Client: The target is Arabidopsis thaliana photosystem II repair protein PSB27-H1: AEDEEYIKDTSAVISKVRSTLSMQKTDPNVADAVAELREASNSWVAKYRKEKALLGKASFRDIYSALNAVSGHYVSFGPTAPIPAKRKARILEEMETAEKALTRGR

The starting nanobody, numbered sequentially, is: EVQLVESGGGLVQPGRSLTLSCAASGFTISDYFMGWYRQAPGKQRELVAAIDREDADYADSVKGRFTISRDNAKNSIYLQMNSLRPEDTALYYCALFNLLLAEDSDSNGLYWGQGTQVTVSS

The two are predicted to dock like this:
């Protein structure tokens, strides 16, 4: 039950990162999508930051690190500034690794 | 307690170079998005350079002239500023982004040092 909620919530955040980073830079909804991702990121961190059982999970650490990178970019450069291709590729690779760990209970 | 202490600023002539340093304490920099921002008199604070892991990004106005770097052993980041121009005159701040700080501060997740002044003037 607790693991299922964590998996569900974390998968939703991963999906939101993917959809937001996949948007064309000219998409008029980019700023709104970035704001939604920030709210989801803040909510995810607030919900899980004190769960000691999660601190040892690779999925938690990888997602936390990736969310910091995404949010840090948009706070620094603005919500319509695209994440540079190299950083975007790394973040998406981290998300894929985290998703695999997540489905394995890790 | 998280602290960021900038140093290396000063008065220099156009065309010269400076290296800014930011020493961090209270956390390990290797895992965080960090950057350099600057604020010129009468202007808003603007990003100069950011670093995440080994990936560096720069504002268009400084590309090719400035280089951000990180030394994990010294828990510090640096800004090498070459070919300085009068419009680079500003108070330069080191910054850290952390989602855990976003809930506990008015800074939108950014934590700042006190800044170091760079003045480029003949």
């Amino acid at each position: 039950a607790e693991d299922e909620e964590y998996i569900k919530d974390t998968s939703a955040v991963i999906s939101k990162v993917r959809s937001t980073l996949s948007m064309q830079k000219t998409d008029p909804n980019v700023a709104d999508a970035v704001a939604e991702l920030r709210e989801a990121s803040n909510s995810w961190v607030a919900k899980y930051r004190k769960e000691k059982a999660l601190l040892g999970k690779a999925s938690f650490r990888d997602i936390y690190s990736a969310l910091n990178a995404v949010s840090g970019h948009y706070v620094s450069f603005g919500p319509t500034a695209p994440i540079p291709a190299k950083r975007k590729a790394r973040i998406l690779e981290e998300m894929e690794t985290a998703e695999k760990a997540l489905t394995r209970g890790r | 307690e998280v602290q960021l202490v900038e140093s290396g600023g000063g008065l220099v002539q156009p065309g010269r170079s400076l290296t800014l340093s930011c020493a961090a304490s209270g956390f390990t920099i290797s895992d965080y998005f960090m950057g350099w921002y600057r604020q010129a008199p009468g202007k808003q604070r603007e990003l100069v350079a950011a670093i995440d892991r080994e990936d560096a990004d720069y504002a268009d106005s400084v590309k090719g002239r400035f280089t951000i770097s990180r030394d994990n052993a010294k828990n510090s980041i640096y800004l090498q500023m070459n070919s300085l121009r009068p419009e680079d005159t500003a108070l330069y701040y080191c910054a850290l982004f952390n989602l855990l700080l976003a809930e506990d501060s008015d800074s939108n997740g950014l934590y700042w040092g006190q800044g170091t002044q760079v003045t480029v003037s003949s």

Consultant: Every structure and outcome here is a computed prediction, not a measurement.

Client: Does Asn108Gln leave binding intact?

Consultant: Yes, predicted binding is essentially untouched. This CDR3 position loses a side-chain hydrogen bond to target Arg38 but keeps the backbone one, suggesting the former is dispensable. The starting design remains the running best.

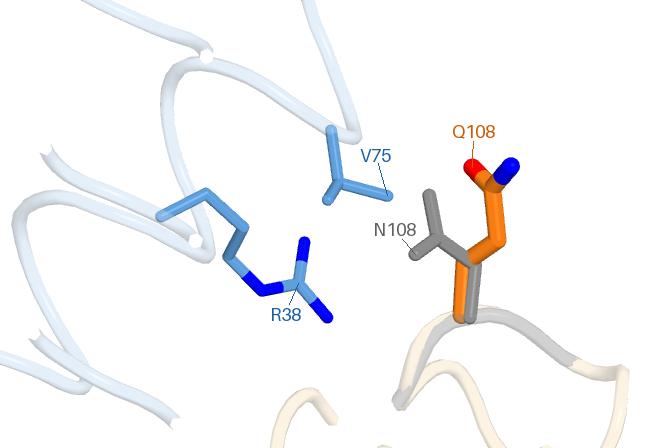
Asn108Gln beside target Arg38 and Val75, with the old side chain gray, the new one orange and target residues blue. Here and below, any dashes link polar atoms that lie close in one sampled model; the text goes by what most predictions agree on, which may be fewer bonds.

Client: What's the binding verdict on Phe33Trp?

Consultant: Indifferent: no real change is predicted. The larger CDR1 ring still rests against target Gly72 and Ser76, though it leaves His73. Either aromatic seems acceptable, and phenylalanine stays.

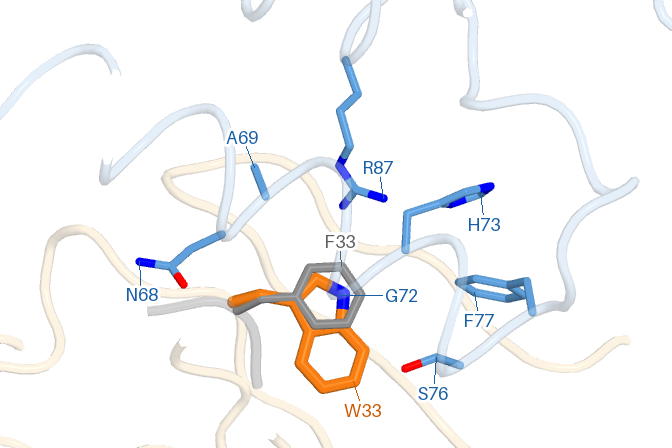
Phe33Trp near target Gly72, His73 and Ser76.

Client: Imagine a candidate differing from the running best only by Leu110Lys. How would its affinity compare?

Consultant: Lower affinity is expected. Leucine in CDR3 packs against target Val75, which lysine only grazes. A charged side chain probably suits that hydrophobic spot poorly.

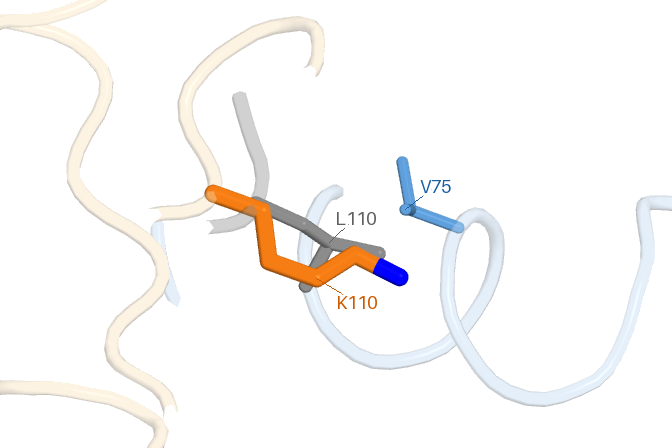
Leu110Lys beside target Val75.

Client: Summarise the binding consequence of Ala102Ser.

Consultant: Modelled binding is unaltered. Both residues merely brush target Arg38 and Asn42, so the added CDR3 hydroxyl apparently has little to do. It isn't kept.

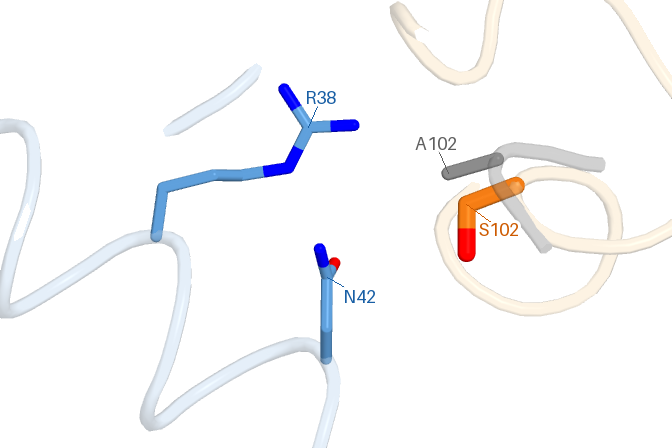
Ala102Ser near target Arg38 and Asn42.

Client: Would Asn98Gln/Glu103Gln/Asn108Glu be a step backward?

Consultant: No, the prediction is more like standing still. In CDR3, Gln98 preserves the hydrogen bond to target Tyr64, and Glu108 the backbone bond to target Arg38. Position 103 loses its salt bridge to target Arg49, at no net cost in this combination. The running best stands.

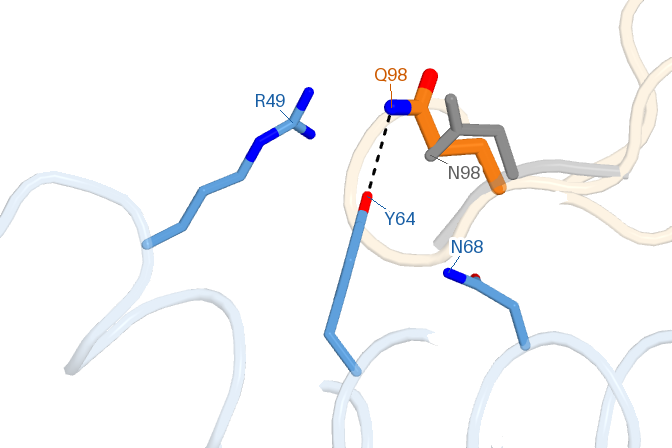
Asn98Gln near target Arg49, Tyr64 and Asn68.

Client: Tell me whether Phe97Ser affects binding.

Consultant: It seems to: predicted binding weakens. This CDR3 ring lies across target Arg38, Asn68, Ser71, Gly72 and Val75. Serine offers a hydrogen bond to Ser71, probably too little to replace that packing.

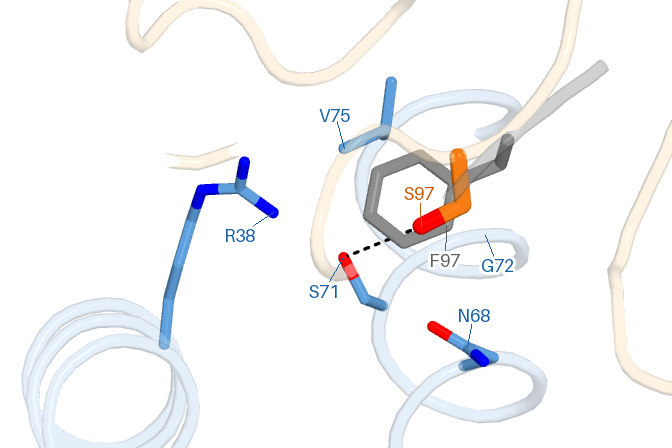
Phe97Ser among target Arg38, Asn68, Ser71, Gly72 and Val75.

Client: Does Asp104Ser leave binding intact?

Consultant: Yes, computed binding hardly moves. The CDR3 aspartate only skims target Arg49 and serine has no lasting contact, so there seems little to lose. Aspartate stays.

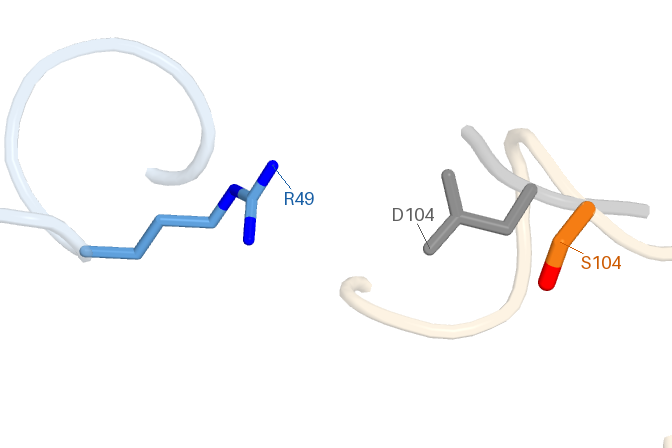
Asp104Ser near target Arg49.

Client: What's the verdict on Phe97Ile?

Consultant: Unfavorable: weaker predicted binding. Isoleucine still meets target Asn68, Gly72 and Val75, but not Arg38 or Ser71. In this loop, hydrophobicity apparently cannot make up for the ring's reach.

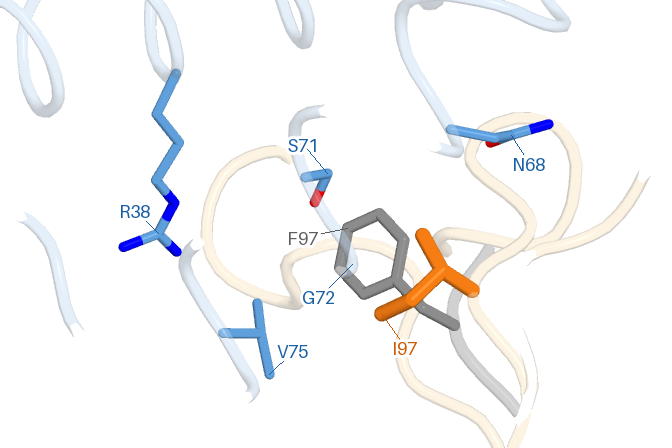
Phe97Ile among target Arg38, Asn68, Ser71, Gly72 and Val75.

Client: Imagine the running best with Asp55Ile/Phe97Ile. How would affinity compare?

Consultant: It is predicted to be lower. In CDR2, Ile55 lies against target Lys86 and Arg87 but cannot form aspartate's salt bridges to Lys86 and Arg90. Binder Ile97 covers just target Asn68 and Gly72. Since Phe97Ile is unfavorable alone, the cost of losing the charge is unclear.

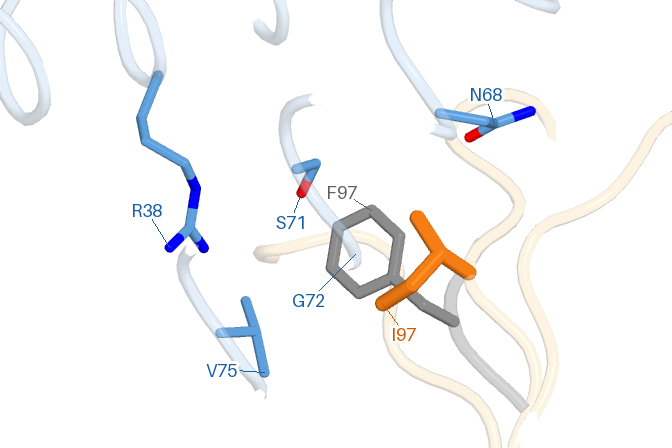
Phe97Ile in the paired candidate, near target Asn68, Gly72 and Val75.

Client: Summarise the consequence of Phe97Tyr.

Consultant: Reduced binding is predicted. Tyrosine retains most of the ring's packing but loses target Arg38, as does the backbone bond from binder Asn108. Serine and isoleucine also lose that packing, so it may matter in this design.

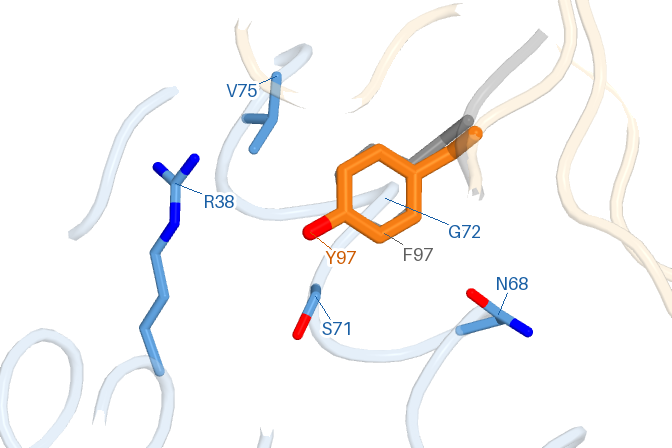
Phe97Tyr near target Arg38, Ser71 and Val75.

Client: Would Asn98Gly be a step backward?

Consultant: No, a predicted step forward, and this becomes the running best. The side-chain hydrogen bond to target Tyr64 disappears, but binder Leu99 gains a backbone bond to that tyrosine. Binder Asp31 gains one to target Asn68, and binder Asp52 meets target Ala69. Small, flexible glycine may let the loops settle better.

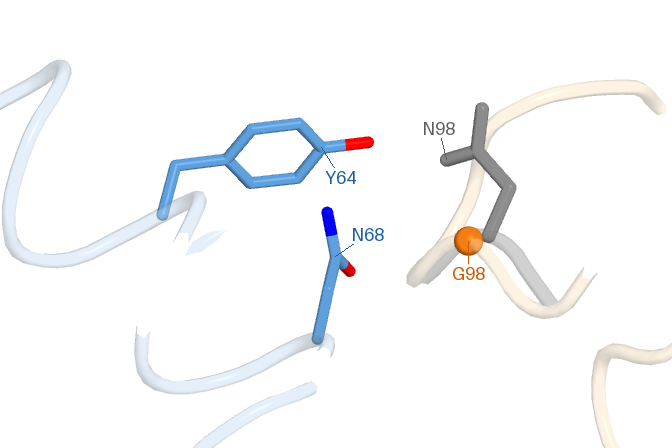
Asn98Gly beside target Tyr64 and Asn68.

Client: Tell me whether Ala50Gln/Asp52Gln affects binding.

Consultant: It seems to: predicted binding weakens sharply. In CDR2, Ala50 sits against target Phe77, while Asp52 forms salt bridges with target Arg87 and Arg90. The candidate cannot be placed reliably, so its contacts are unknown. Crowding at 50, lost charge at 52, or both could be responsible.

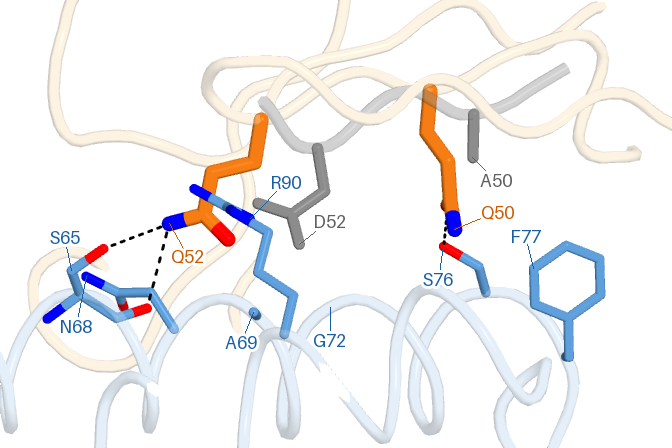
Ala50Gln/Asp52Gln near target Ala69, Phe77 and Arg90.

Client: Does Asp57Tyr leave binding intact?

Consultant: No, it is expected to impair binding. The CDR2 tyrosine keeps contact with target Phe77 and adds packing against Pro84 and Arg87, but a hydrogen bond replaces the Arg87 salt bridge. Charge seems worth more here than extra surface.

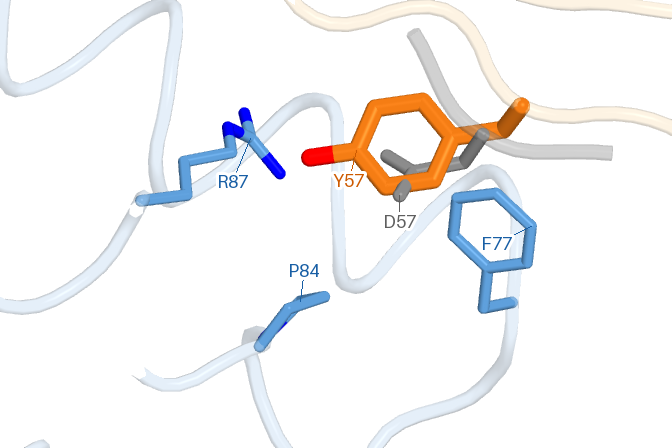
Asp57Tyr beside target Phe77, Pro84 and Arg87.

Client: What's the verdict on Asp52Glu/Asp55Glu?

Consultant: Favorable: stronger predicted binding, so both join the running best. Binder Glu52 keeps the salt bridges to target Arg87 and Arg90 and now packs against Arg87. Binder Glu55 keeps its bridge to target Lys86 but loses Arg90. Longer acids may fit this basic patch better, though neither substitution can be credited separately.

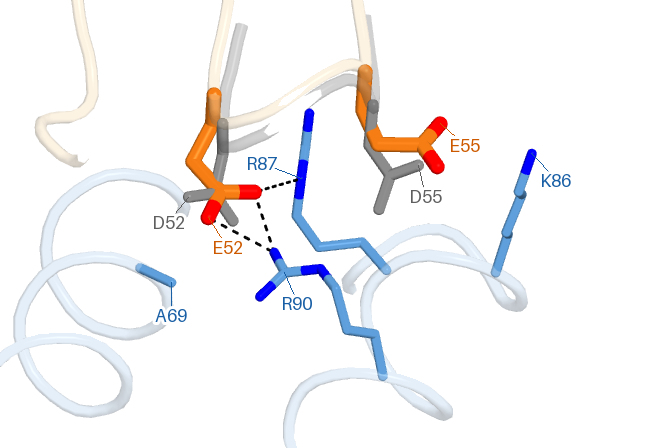
Asp52Glu/Asp55Glu among target Ala69, Lys86, Arg87 and Arg90.

Client: Imagine adding Asp57Tyr/Ala102Leu/Ser105Val. How would affinity compare?

Consultant: Far lower affinity is predicted, with no dependable bound arrangement. The binder gives up the acid that pairs position 57 with target Arg87. CDR3 positions 102 and 105 have no stable contacts beforehand, so the contacts don't explain the size of the drop.

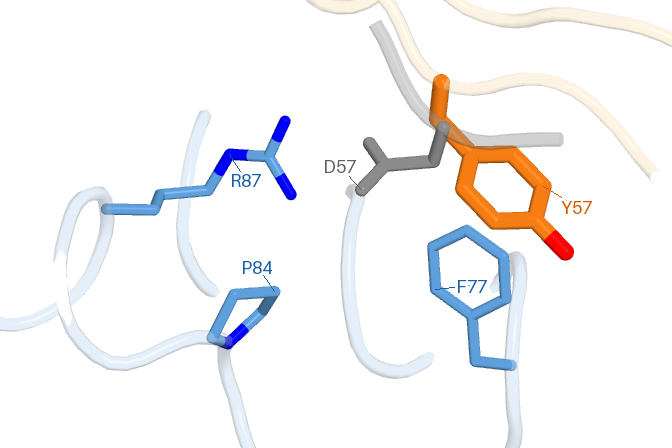
Asp57Tyr in the combined candidate, with target Phe77, Pro84 and Arg87.

Client: Summarise the consequence of Ile29Val/Phe97Ile/Leu101Gly.

Consultant: Enhanced binding is predicted, making this the running best. In CDR3, Gly101 forms backbone hydrogen bonds to target Asn42 and Arg49, where leucine makes only glancing contact. Binder Ile97 covers target Gly72, Val75 and Ser76, leaving Arg38, Asn68 and Ser71, while CDR1 position 29 stays off the interface. Binder Gly98 gains a backbone bond to target Ser71, and binder Tyr32 a hydrogen bond to target Tyr64.

Phe97Ile is unfavorable in the starting design, so context appears to matter. A more flexible loop may accommodate it, but no single substitution can claim the gain.

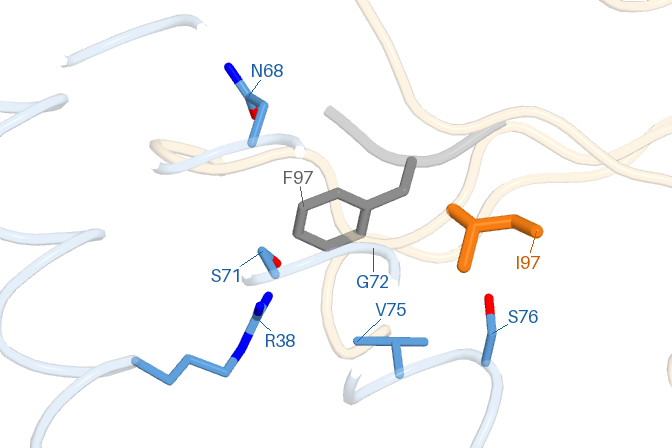
Phe97Ile in the combined candidate, near target Gly72, Val75 and Ser76.

Client: Would Phe33Glu/Gly98Met/Leu99Arg be a step backward?

Consultant: Yes, modelled binding worsens greatly, and the binder sits differently. Its Glu33 loses the ring's packing against target Ala69, Gly72, His73 and Arg87. Its Met98 leaves target Ser71 for Arg49, Phe60 and Tyr64, while its Arg99, like the leucine before, hardly engages. Losing the aromatic and the glycine could both contribute.

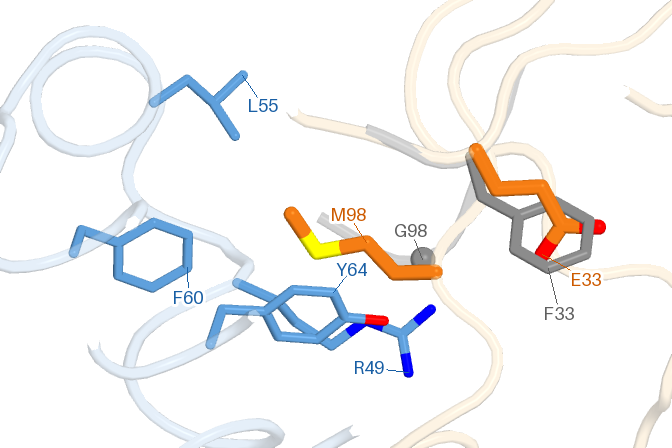
Phe33Glu/Gly98Met with target Arg49, Phe60 and Tyr64, the old binder laid onto the new pose.

Client: Tell me whether Gly98Gln/Leu99Tyr affects binding.

Consultant: It seems to: computed binding weakens. Binder Gln98 trades the backbone bond to target Ser71 for side-chain bonds to Arg38 and Ser71 plus extra packing, while position 99 remains peripheral. Binder Tyr32 loses its bond to target Tyr64, and binder Ile97 leaves target Ser76. Added bulk may unsettle the loop, though the contacts give no clear answer.

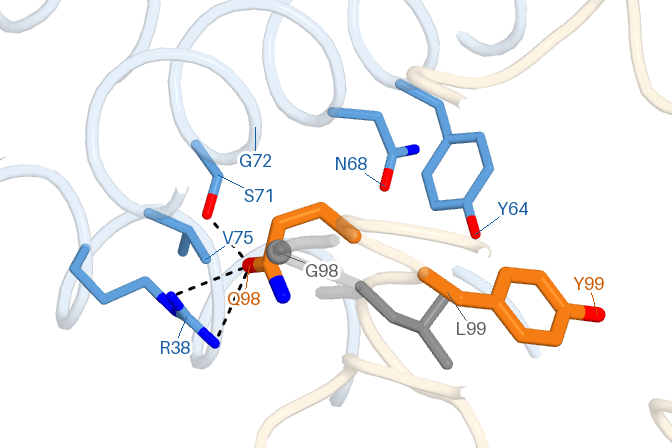
Gly98Gln/Leu99Tyr near target Arg38, Tyr64 and Ser71.

Client: Does Asp57Tyr leave binding intact in the current running best?

Consultant: No, it impairs predicted binding here too. Tyrosine keeps target Phe77 but loses the Arg87 salt bridge. Binder Glu55 pairs with that arginine instead, abandoning target Lys86, which suggests the patch needs both acids.

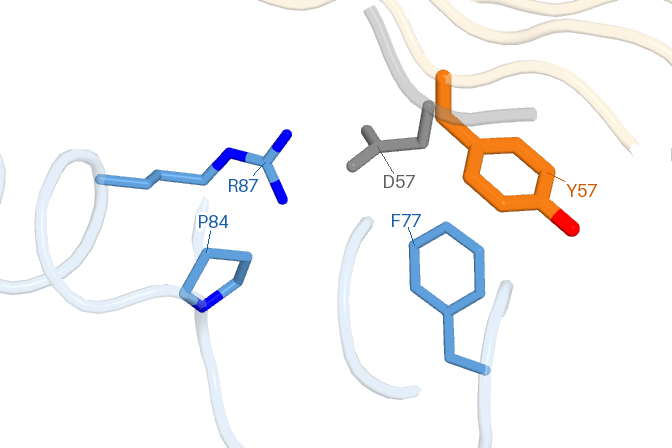
Asp57Tyr near target Phe77, Pro84 and Arg87.

Client: Which design is best overall?

Consultant: The one carrying Ile29Val/Asp52Glu/Asp55Glu/Phe97Ile/Asn98Gly/Leu101Gly, with a confidently modelled interface and far better predicted binding than the start: EVQLVESGGGLVQPGRSLTLSCAASGFTVSDYFMGWYRQAPGKQRELVAAIEREEADYADSVKGRFTISRDNAKNSIYLQMNSLRPEDTALYYCALIGLLGAEDSDSNGLYWGQGTQVTVSS

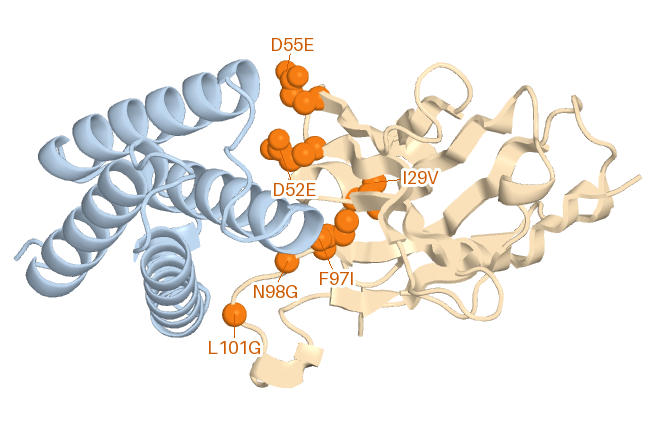
The final complex, with the target pale blue, the binder pale orange and side chains that differ from the start as orange spheres.

Client: What does this target want from a binder?

Consultant: The predictions favor an acidic CDR2, with Glu52, Glu55 and Asp57 facing target Lys86, Arg87 and Arg90, alongside binder Arg53 paired with target Glu94. Along the target helix from Ala69 to Phe77, they favor an aromatic at binder position 33 and hydrophobic side chains at 97 and, at least in the starting design, 110. Phenylalanine is preferred at 97 in the original loop, while isoleucine serves in the final one. That CDR3 has glycines at 98 and 101 making backbone hydrogen bonds, and its Leu100 nestles against target Val45 and Leu67.

They argue against tyrosine at 57, lysine at 110, serine or tyrosine at 97, and combinations that neutralize 52 while enlarging 50, or that put bulk back at 98 while changing 99. Extra contacts alone don't promise better predicted binding, and a substitution is best judged together with its neighbors.